# Side-chain swaps in a nanobody against a staphylococcal YolD-like protein

This site on a YolD-like family protein from Staphylococcus posed a mixed chemical problem. A helix presented greasy side chains beside charged ones, while nearby strands and loops exposed polar groups and backbone. A binder had to cover the hydrophobic parts without leaving buried polar atoms short of partners.

The target sequence: MVLLNGVPFATIPEQYERLEQYIKDQTKIEKPILSQDQIEDINFRLSEKNSKSQKVEVQYFHDGHILSIYGSITKIDNWENTLYIKSHQNIISINLSNIYQID

The starting nanobody (VHH): EVQLQASGGGFVQPGGSLRLSCAASGSTSSINILGWFRQAPGKEREFVSAIWLFFNGNSYYADSVKGRFTISRDNSKNTVYLQMNSLRAEDTATYYCAPLGNIPDLEDFDYWGQGTQVTVSS

Structure prediction before any mutation:
């Protein structure tokens, strides 16, 4: 349920979902090209965060945008080139080639 | 546990300027797009402007404010601004900031909050 003027909302109205998609479509970017130094930094930080079991902020390219997710690394699968991150109750998979930045 | 609070409203004459602020508290890394909305009494809430919070900060504006309003961000303070210039009576409204898109960290988020009043009157 969505309420106006400061009354708490439980959900976002359908019209705002359509607005979000429209804005996403109008603001798409090309996938950024990373330098060798950036790639090396990503690999180093992934290894460090994983070995220390630290939470990580991952920025990654998805469908024309850079998105951010914060969570714990559950697996790095070099065979499938995939990073798995637990965020809240969900496990999200990110292709390593789509990672833009690790913090 | 993220809260967004709009502020900076006030009274201004037509042609004047105001700058609104949207301050975030708590973990903001799950918010990818932040939007400004406004609602005048007796009217539906309408979109004003939005900005991507990561990478290059692309922004988008409703046609009614394009060229007069500028959305920007200050990464050091986790704050987004709406610079409103050449204000008109029709810009009178309560202004709200809110995230757009999926926000998995906000189980009991008060989506609209209190807002900030902007009154443009001679």
């Amino acid at each position: 349920m969505v309420l106006l003027n400061g009354v708490p909302f439980a959900t976002i109205p359908e019209q705002y979902e359509r607005l979000e998609q429209y804005i996403k479509d109008q603001t798409k970017i090309e996938k950024p090209i990373l330098s060798q130094d950036q790639i090396e930094d990503i690999n180093f930080r992934l290894s460090e965060k994983n070995s220390k079991s630290q939470k990580v902020e991952v920025q990654y390219f998805h469908d024309g945008h850079i998105l951010s997710i914060y969570g714990s690394i559950t697996k790095i699968d070099n065979w499938e080139n995939t990073l798995y991150i637990k965020s809240h109750q969900n496990i999200i998979s990110i292709n390593l080639s789509n990672i833009y930045q690790i913090d | 546990e993220v809260q967004l609070q709009a502020s900076g409203g006030g009274f201004v004459q037509p042609g004047g300027s105001l700058r609104l602020s949207c301050a975030a508290s708590g973990s903001t890394s799950s918010i990818n797009i932040l939007g400004w909305f406004r609602q005048a009494p007796g009217k539906e809430r309408e979109f004003v402007s939005a900005i991507w919070l990561f990478f290059n900060g692309n922004s988008y504006y409703a046609d009614s404010v394009k060229g007069r309003f500028t959305i920007s961000r200050d990464n050091s303070k986790n704050t987004v601004y709406l610079q409103m210039n050449s204000l008109r009576a029709e810009d009178t409204a309560t202004y709200y900031c809110a995230p757009l898109g999926n926000i998995p960290d906000l189980e009991d988020f008060d989506y609209w909050g209190q807002g900030t009043q902007v009154t443009v009157s001679s």

Every structure and outcome here came from a model's prediction, not from an experiment. Each step was compared with the baseline, the best design up to that point. Numbering is sequential along each chain and follows no antibody scheme.

## Step 1: Phe55→Val, Asn58→Phe and Tyr111→Ile

Phe55→Val and Asn58→Phe in CDR2, with Tyr111→Ile in CDR3, gave a poorer predicted binder. In the baseline, Phe55 lay against target Ile29, Pro32, Ile66 and Tyr100, Asn58 hydrogen-bonded to the backbone of target Thr27, and Tyr111 had no steady partner. The variant could not be placed reliably. Phenylalanine's side chain cannot make asparagine's hydrogen bond, which was one possible cost.

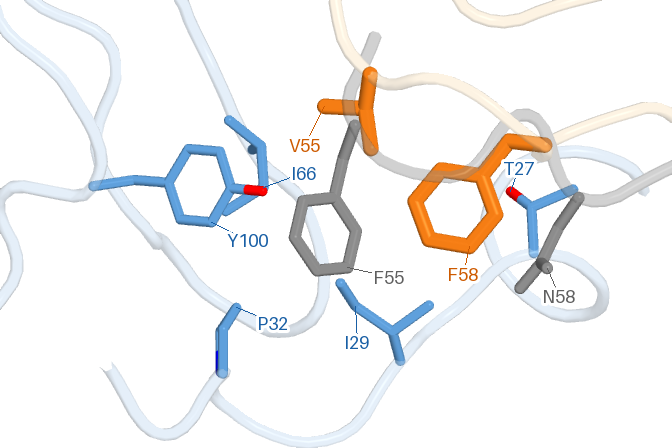
Phe55→Val and Asn58→Phe, with old side chains in gray, new ones in orange, and target Thr27, Ile29, Pro32, Ile66 and Tyr100 in blue. The close-ups each come from a single predicted structure, whose polar contacts are dashed; the discussion ignores those that don't recur across predictions.

## Step 2: Asn56→Gly

On its own, Asn56→Gly in CDR2 was predicted to weaken binding. The asparagine had only grazed target Ile29, and the variant's pose was uncertain, so contacts explained little. Glycine may have loosened the loop at this point.

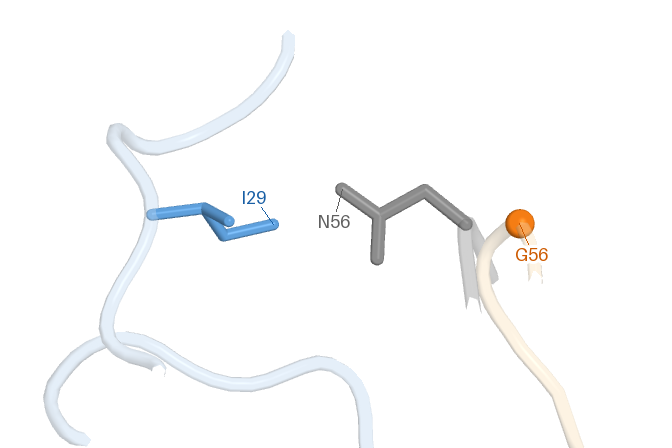
Asn56→Gly beside target Ile29.

## Step 3: Phe54→Trp and Phe109→Leu

Pairing Phe54→Trp in CDR2 with Phe109→Leu in CDR3 scored below the baseline. Phe54 had rested on target strand residues Gln59 and Ser68, while Phe109 made no lasting contact. No dependable pose emerged. The larger indole may have fitted poorly, or the leucine may have changed the shape of CDR3.

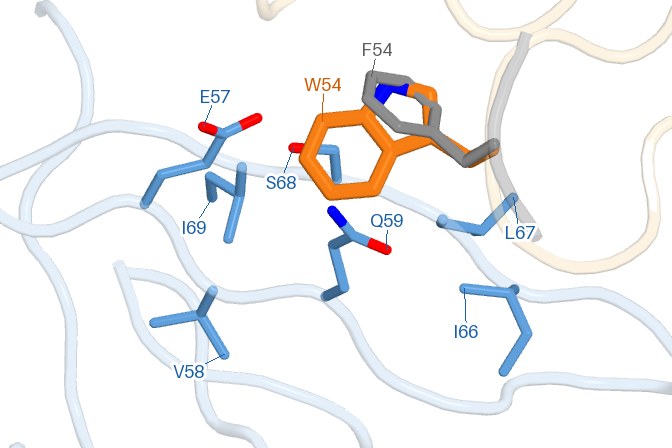
Phe54→Trp laid onto the baseline pose, near target Gln59, Ile66 and Ser68.

## Step 4: Phe55→Asn and Gly101→Ile

The calculation disfavored Phe55→Asn in CDR2 combined with Gly101→Ile in CDR3, and left the pose unresolved. Asparagine was plausibly a poor match for the largely hydrophobic patch around target Ile29 and Ile66. However, binder Gly101 had only brushed target Glu20, and a branched residue there could also have strained its loop.

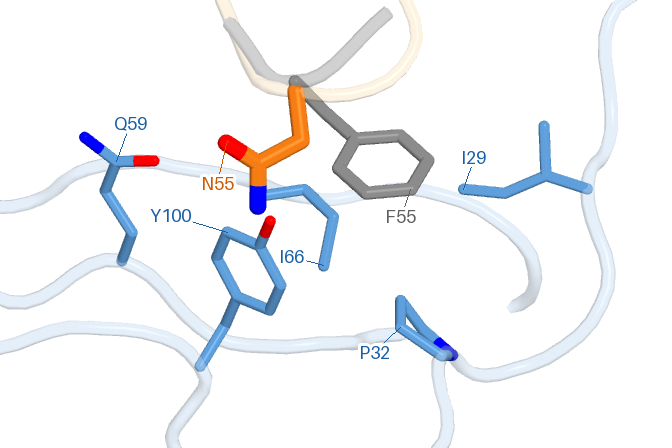
Phe55→Asn overlaid on the baseline pose, with target Ile29, Pro32, Gln59, Ile66 and Tyr100.

## Step 5: Trp52→Tyr

With Trp52→Tyr in CDR2, the nanobody was expected to be a weaker binder. Tryptophan had done two jobs, packing against target Lys24, His65 and Leu67 and hydrogen-bonding to Thr27. The variant had no trustworthy placement. Although tyrosine is also an aromatic hydrogen-bond donor, its smaller ring and different geometry probably could not serve both purposes.

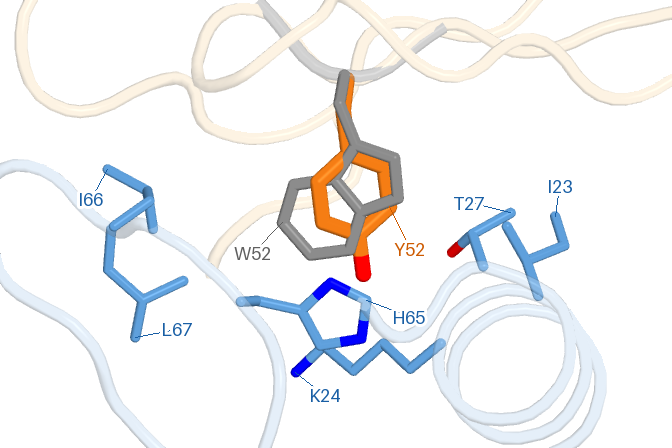
Trp52→Tyr on the baseline pose, among target Lys24, Thr27, His65 and Leu67.

## Step 6: Ser29→Met and Tyr111→Glu

Ser29→Met in CDR1, with Tyr111→Glu in CDR3, gave a better predicted binder, and both swaps entered the baseline. Serine had skimmed target Glu57, Ser68 and Tyr70, whereas the longer methionine packed against Glu57 and Tyr70. Binder position 111 had no steady contact before or after. In the framework, Tyr60 gained packing with target Leu4 but lost its hydrogen bond to Tyr22. Methionine's reach was a plausible reason for the gain, though the swaps were not tested separately.

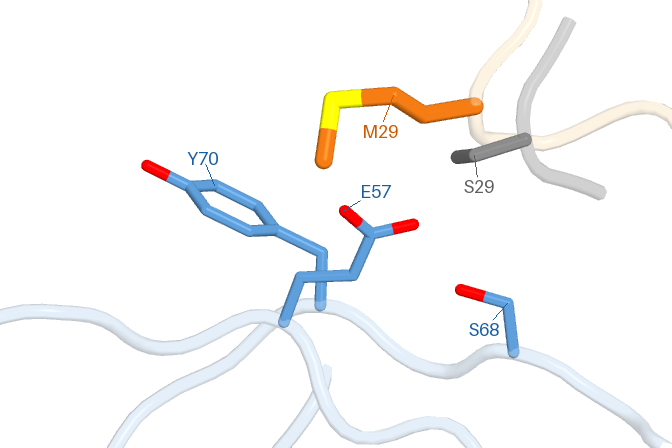
Ser29→Met beside target Glu57, Ser68 and Tyr70.

## Step 7: Ala50→Val and Asn58→Asp

Two CDR2 swaps, Ala50→Val and Asn58→Asp, scored far below the new baseline. Ala50 had sat just within reach of target Ile23, and Asn58 had bonded to the backbone of target Thr27. With no reliable pose, two explanations remained open: valine may have crowded the interface, or aspartate, which lacks asparagine's donor group, may have broken the bond.

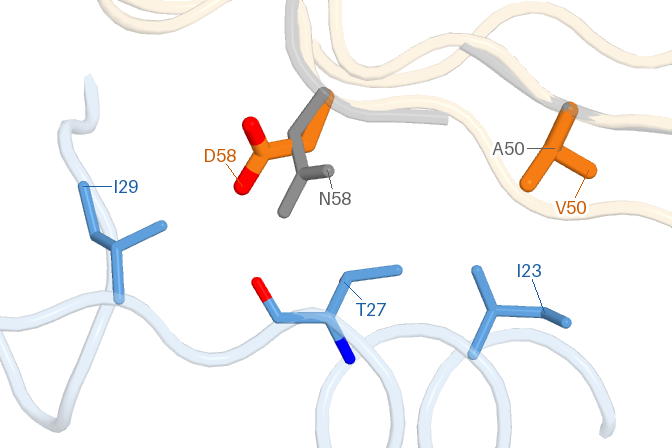
Ala50→Val and Asn58→Asp superimposed on the baseline pose, with target Ile23, Thr27 and Ile29.

## Step 8: Phe54→Thr, Gly101→His and Ile103→Val

Together, Phe54→Thr in CDR2 and Gly101→His and Ile103→Val in CDR3 were predicted to strengthen binding, and all three were carried forward. Where phenylalanine had leaned on target Gln59 and Ser68, threonine packed against Ile66 and hydrogen-bonded to its backbone. The backbone of binder Met29 gained a bond to target Ser68, and binder Tyr60 recovered its bond to target Tyr22.

In CDR3, His101 still only grazed target Glu20, and Val103 lost isoleucine's contact with target Thr11. This suggested that a small hydroxyl-bearing residue at 54 suited the exposed strand, although no variant isolated it.

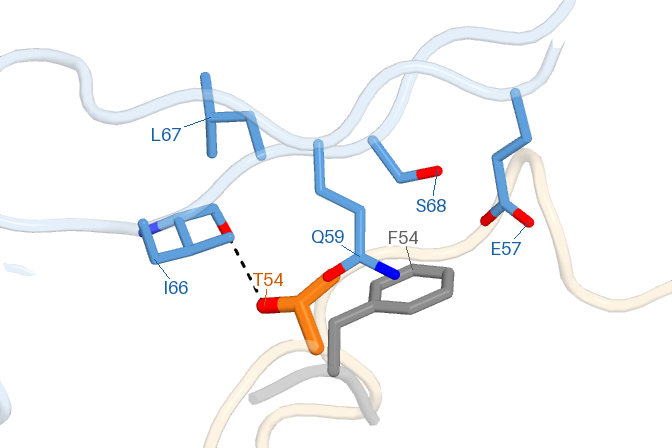
Phe54→Thr against target Glu57, Gln59, Ile66, Leu67 and Ser68.

## Step 9: Asn102→Ile and Pro104→Gln

Changing CDR3 by Asn102→Ile and Pro104→Gln produced a much poorer predicted binder. Neither original residue had steadily touched the target, and the variant's position was unclear, so contacts did not explain the drop. An altered loop shape was one possibility.

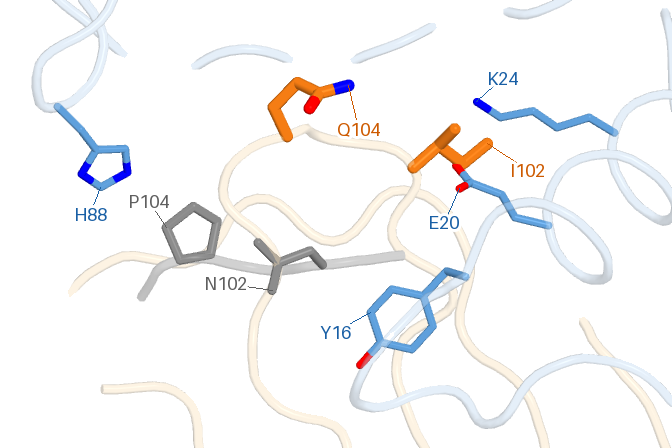
Asn102→Ile and Pro104→Gln laid onto the baseline pose, with target Tyr16, Glu20, Lys24 and His88.

## Step 10: Phe55→Gly

The lone CDR2 swap Phe55→Gly was favored by the calculation and joined the baseline. The ring's packing against target Ile29, Pro32, Ile66 and Tyr100 disappeared. Instead, the glycine backbone hydrogen-bonded to target Gln59, and neighboring binder Asn56 bonded to target Tyr100. CDR1 gave up some contact, as Met29 lost its packing with target Glu57 and its bond to Ser68, and binder Asn32 left target Leu67.

Glycine probably let the loop settle closer to the strands. Valine and asparagine, tried here alongside other swaps, would not have offered the same room or backbone freedom.

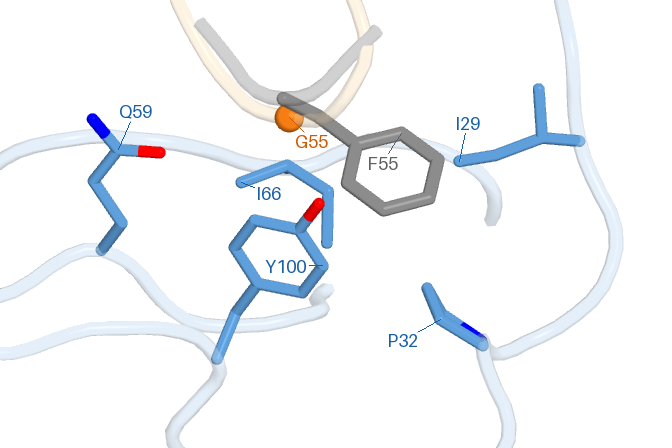
Phe55→Gly with target Ile29, Pro32, Gln59, Ile66 and Tyr100.

## Step 11: Thr54→Val, Asn56→His and Leu100→Phe

A variant with Thr54→Val and Asn56→His in CDR2 and Leu100→Phe in CDR3 was expected to be a far weaker binder. All three positions had been engaged: Thr54 with target Gln59 and Ile66, Asn56 with target Tyr100, and Leu100 with target Glu20 and Ile23. No convincing pose was found. Valine matches threonine's shape but lacks its hydroxyl, so losing the bond to the Ile66 backbone may have contributed.

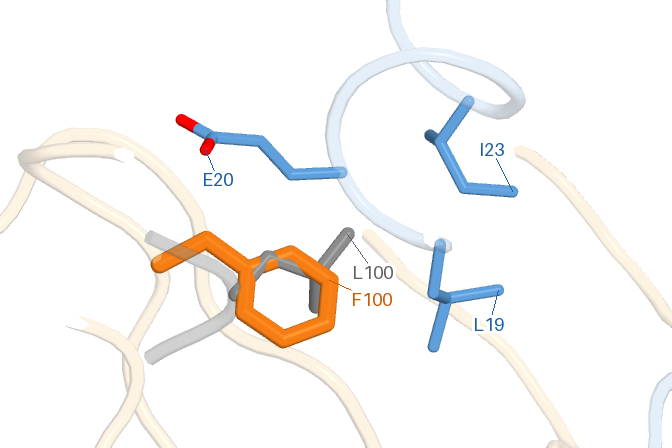
Leu100→Phe overlaid on the baseline pose, near target Leu19, Glu20 and Ile23.

## Step 12: Asn56→Asp

Asn56→Asp in CDR2 scored about level with the baseline and was not kept. The hydrogen bond to target Tyr100 faded to a light touch, and framework Phe47 lost its packing with target Leu19. That bond therefore seemed dispensable. Unlike the earlier glycine, aspartate resembles asparagine in shape and may have preserved the loop.

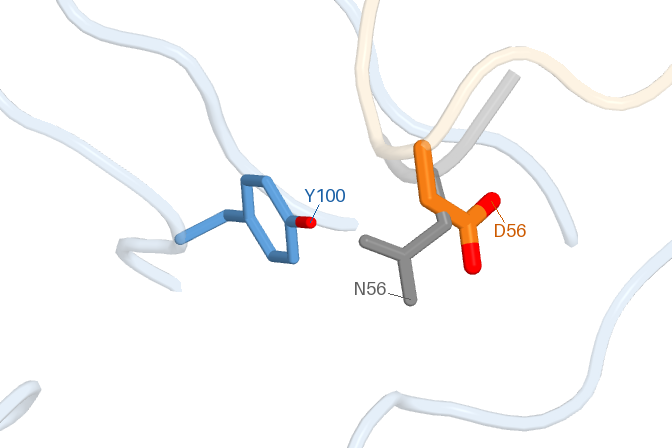
Asn56→Asp next to target Tyr100.

## Step 13: Met29→Ser and Trp52→Ser

The CDR1 reversion Met29→Ser, made with Trp52→Ser in CDR2, was predicted to weaken binding greatly. By then Met29 only brushed target His88, while Trp52 still held target Lys24, Thr27, His65 and Leu67. The variant could not be positioned with confidence, but removing the indole was the likelier cause, consistent with the tyrosine result.

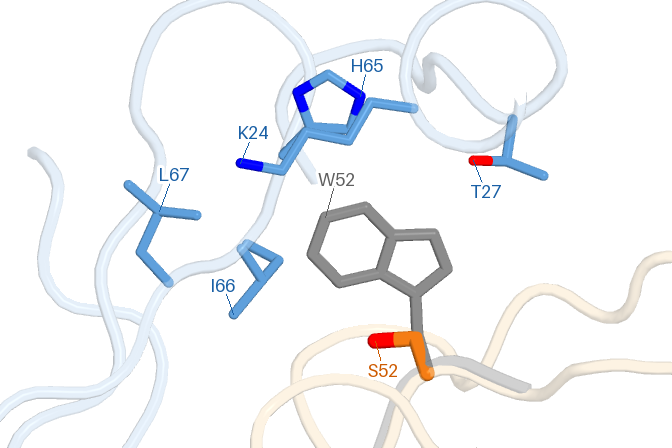
Trp52→Ser on the baseline pose, with target Lys24, Thr27, His65, Ile66 and Leu67.

## Step 14: Leu100→Phe

Tried alone, Leu100→Phe in CDR3 made a poorer predicted binder. Leucine had packed against target Glu20 and Ile23. Phenylalanine kept Glu20 and reached Tyr16 and Leu19 but lost Ile23, while binder Trp112 also met target Tyr16. A good fit against Ile23 apparently mattered more than touching additional residues.

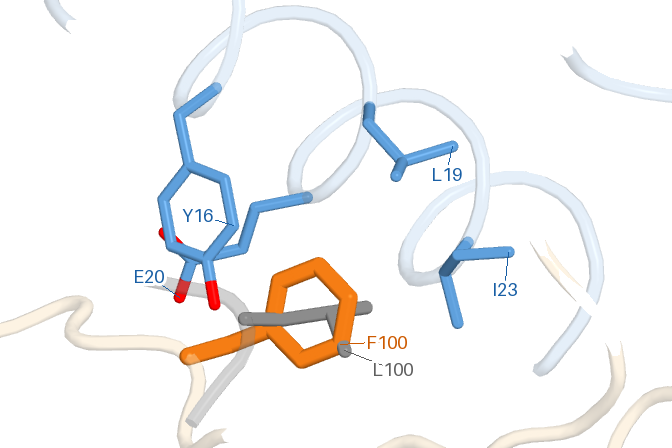
Leu100→Phe among target Tyr16, Leu19, Glu20 and Ile23.

## Step 15: Thr28→Asp

Thr28→Asp in CDR1 left predicted binding essentially unchanged, and the baseline retained threonine. Packing against target Tyr70 gave way to a glancing contact with His88, suggesting that this position contributed little.

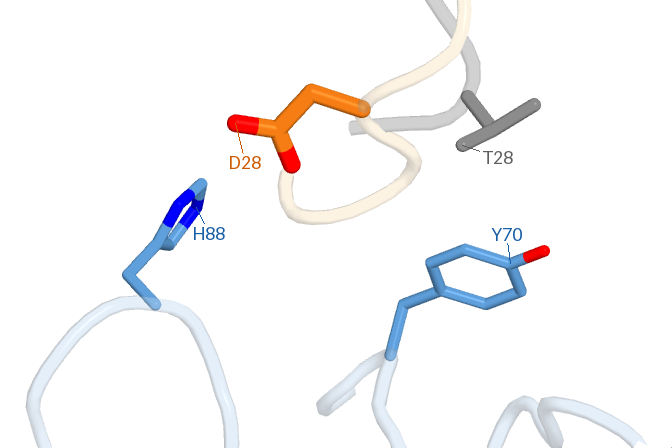
Thr28→Asp near target Tyr70 and His88.

## Step 16: Ile33→Phe and Ala50→Ser

The calculation strongly disfavored Ile33→Phe in CDR1 with Ala50→Ser in CDR2. Phenylalanine kept isoleucine's contact with target Lys24 and added Ile23, which serine, like alanine, scarcely touched. Binder Asn32 gained packing with target Leu67 and Ser68. CDR2, however, lost both the Thr54 packing and the Gly55 bond with target Gln59, along with the Asn56 bond to target Tyr100. The bulkier ring may have pushed that loop off the strands, though serine's part was not isolated.

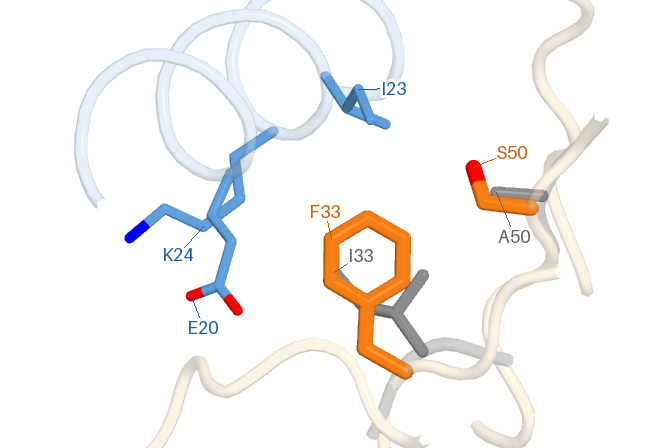
Ile33→Phe and Ala50→Ser with target Glu20, Ile23 and Lys24.

## Step 17: Leu100→Gly and Pro104→Val

The CDR3 pair Leu100→Gly and Pro104→Val scored far below the baseline, and the nanobody adopted a different pose. Glycine retained none of leucine's packing with target Glu20 and Ile23. Whereas proline had grazed target Thr11, valine lay against target Ser47 and bonded to it through its own backbone. These new contacts apparently did not make up for leaving the original arrangement.

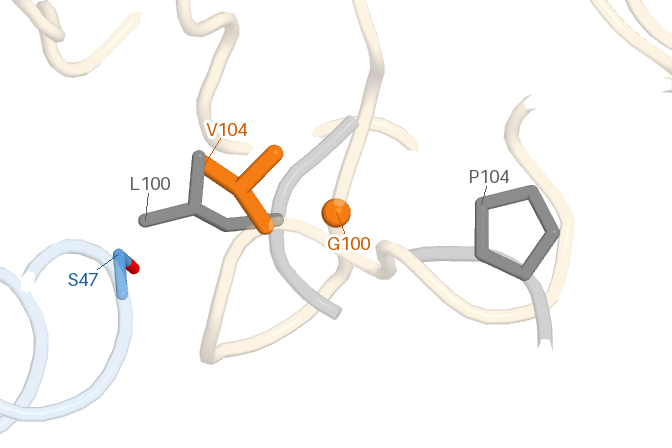
Leu100→Gly and Pro104→Val, with the old binder laid onto the new pose and target Ser47 drawn.

## Step 18: Leu100→Met and Pro104→Leu

At the same positions, Leu100→Met and Pro104→Leu were expected to give a much weaker binder, and no pose was well supported. Flexible methionine may have fitted target Glu20 and Ile23 less well than leucine. In addition, every variant lacking binder Pro104 fell sharply, hinting that its ring shaped CDR3, although it was never swapped alone.

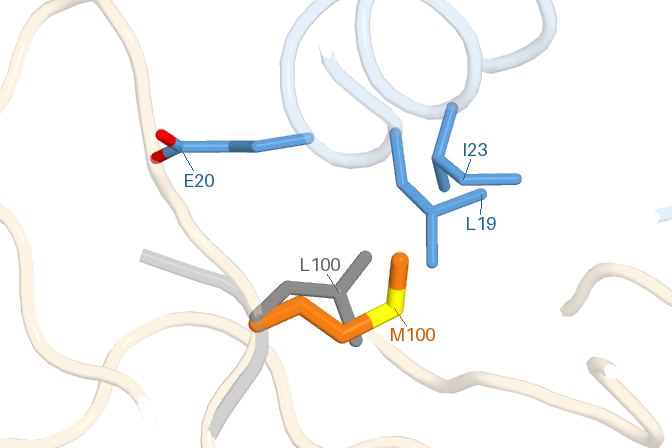
Leu100→Met superimposed on the baseline pose, beside target Leu19, Glu20 and Ile23.

## Step 19: Thr54→Trp and Gly55→Asn

In CDR2, Thr54→Trp and Gly55→Asn yielded a far poorer predicted binder. Tryptophan covered target Gln59, Ile66 and Ser68, and asparagine touched Ile66, but the hydrogen bonds to Gln59 and the Ile66 backbone vanished. Binder Met29 and Asn32 regained target Glu57 and Leu67, respectively, while binder Tyr60 lost its bond to target Tyr22. Added bulk seemed a poor exchange for a close polar fit.

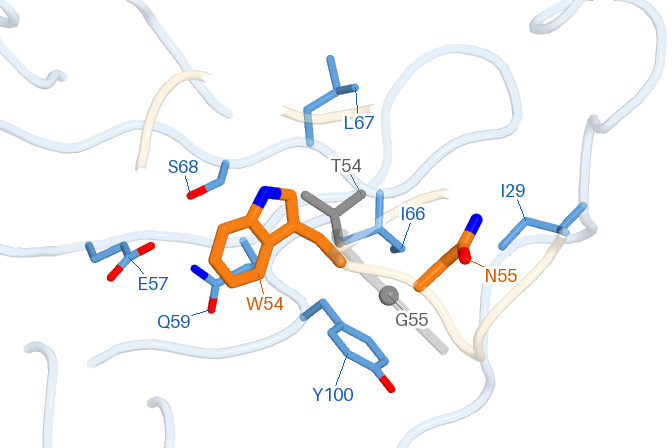
Thr54→Trp and Gly55→Asn with target Ile29, Gln59, Ile66, Ser68 and Tyr100.

## The resulting design

The best design came from step 10 and carried Ser29→Met, Phe54→Thr, Phe55→Gly, Gly101→His, Ile103→Val and Tyr111→Glu. It scored far above the starting nanobody, and its interface was predicted with moderate confidence.

Its sequence: EVQLQASGGGFVQPGGSLRLSCAASGSTMSINILGWFRQAPGKEREFVSAIWLTGNGNSYYADSVKGRFTISRDNSKNTVYLQMNSLRAEDTATYYCAPLHNVPDLEDFDEWGQGTQVTVSS

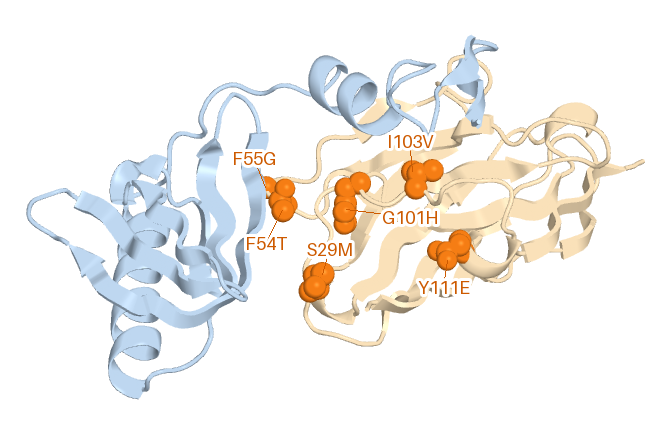
The whole final complex, with the target in pale blue, the binder in pale orange and side chains that differ from the start as orange spheres.

## What the predictions favored

Along the target's helix, the predictions favored medium-sized aliphatic side chains: binder Leu100 against target Glu20 and Ile23, and binder Ile33 against target Lys24, with a small alanine retained at binder position 50. Framework Phe37, Phe47 and Tyr60 added aromatic packing, and the backbones of binder Arg45 and Phe47 paired with target Leu3, though none of these framework positions was varied.

In CDR2, the preferred arrangement had a large Trp52 bridging helix and strand, and an amide at Asn58 for the backbone of target Thr27. Between them, a small polar Thr54 and a flexible Gly55 hydrogen-bonded to target Ile66 and Gln59, while binder position 56 accepted asparagine or aspartate.

The calculation argued against shrinking binder Trp52, placing glycine at 56 or putting phenylalanine at 100. On the less direct evidence of combined swaps, it also argued against bulk at 33, 54 and 55, and against replacing Asn58 or Pro104. Overall, it favored a close fit with satisfied hydrogen bonds over larger side chains that merely touched more of the target.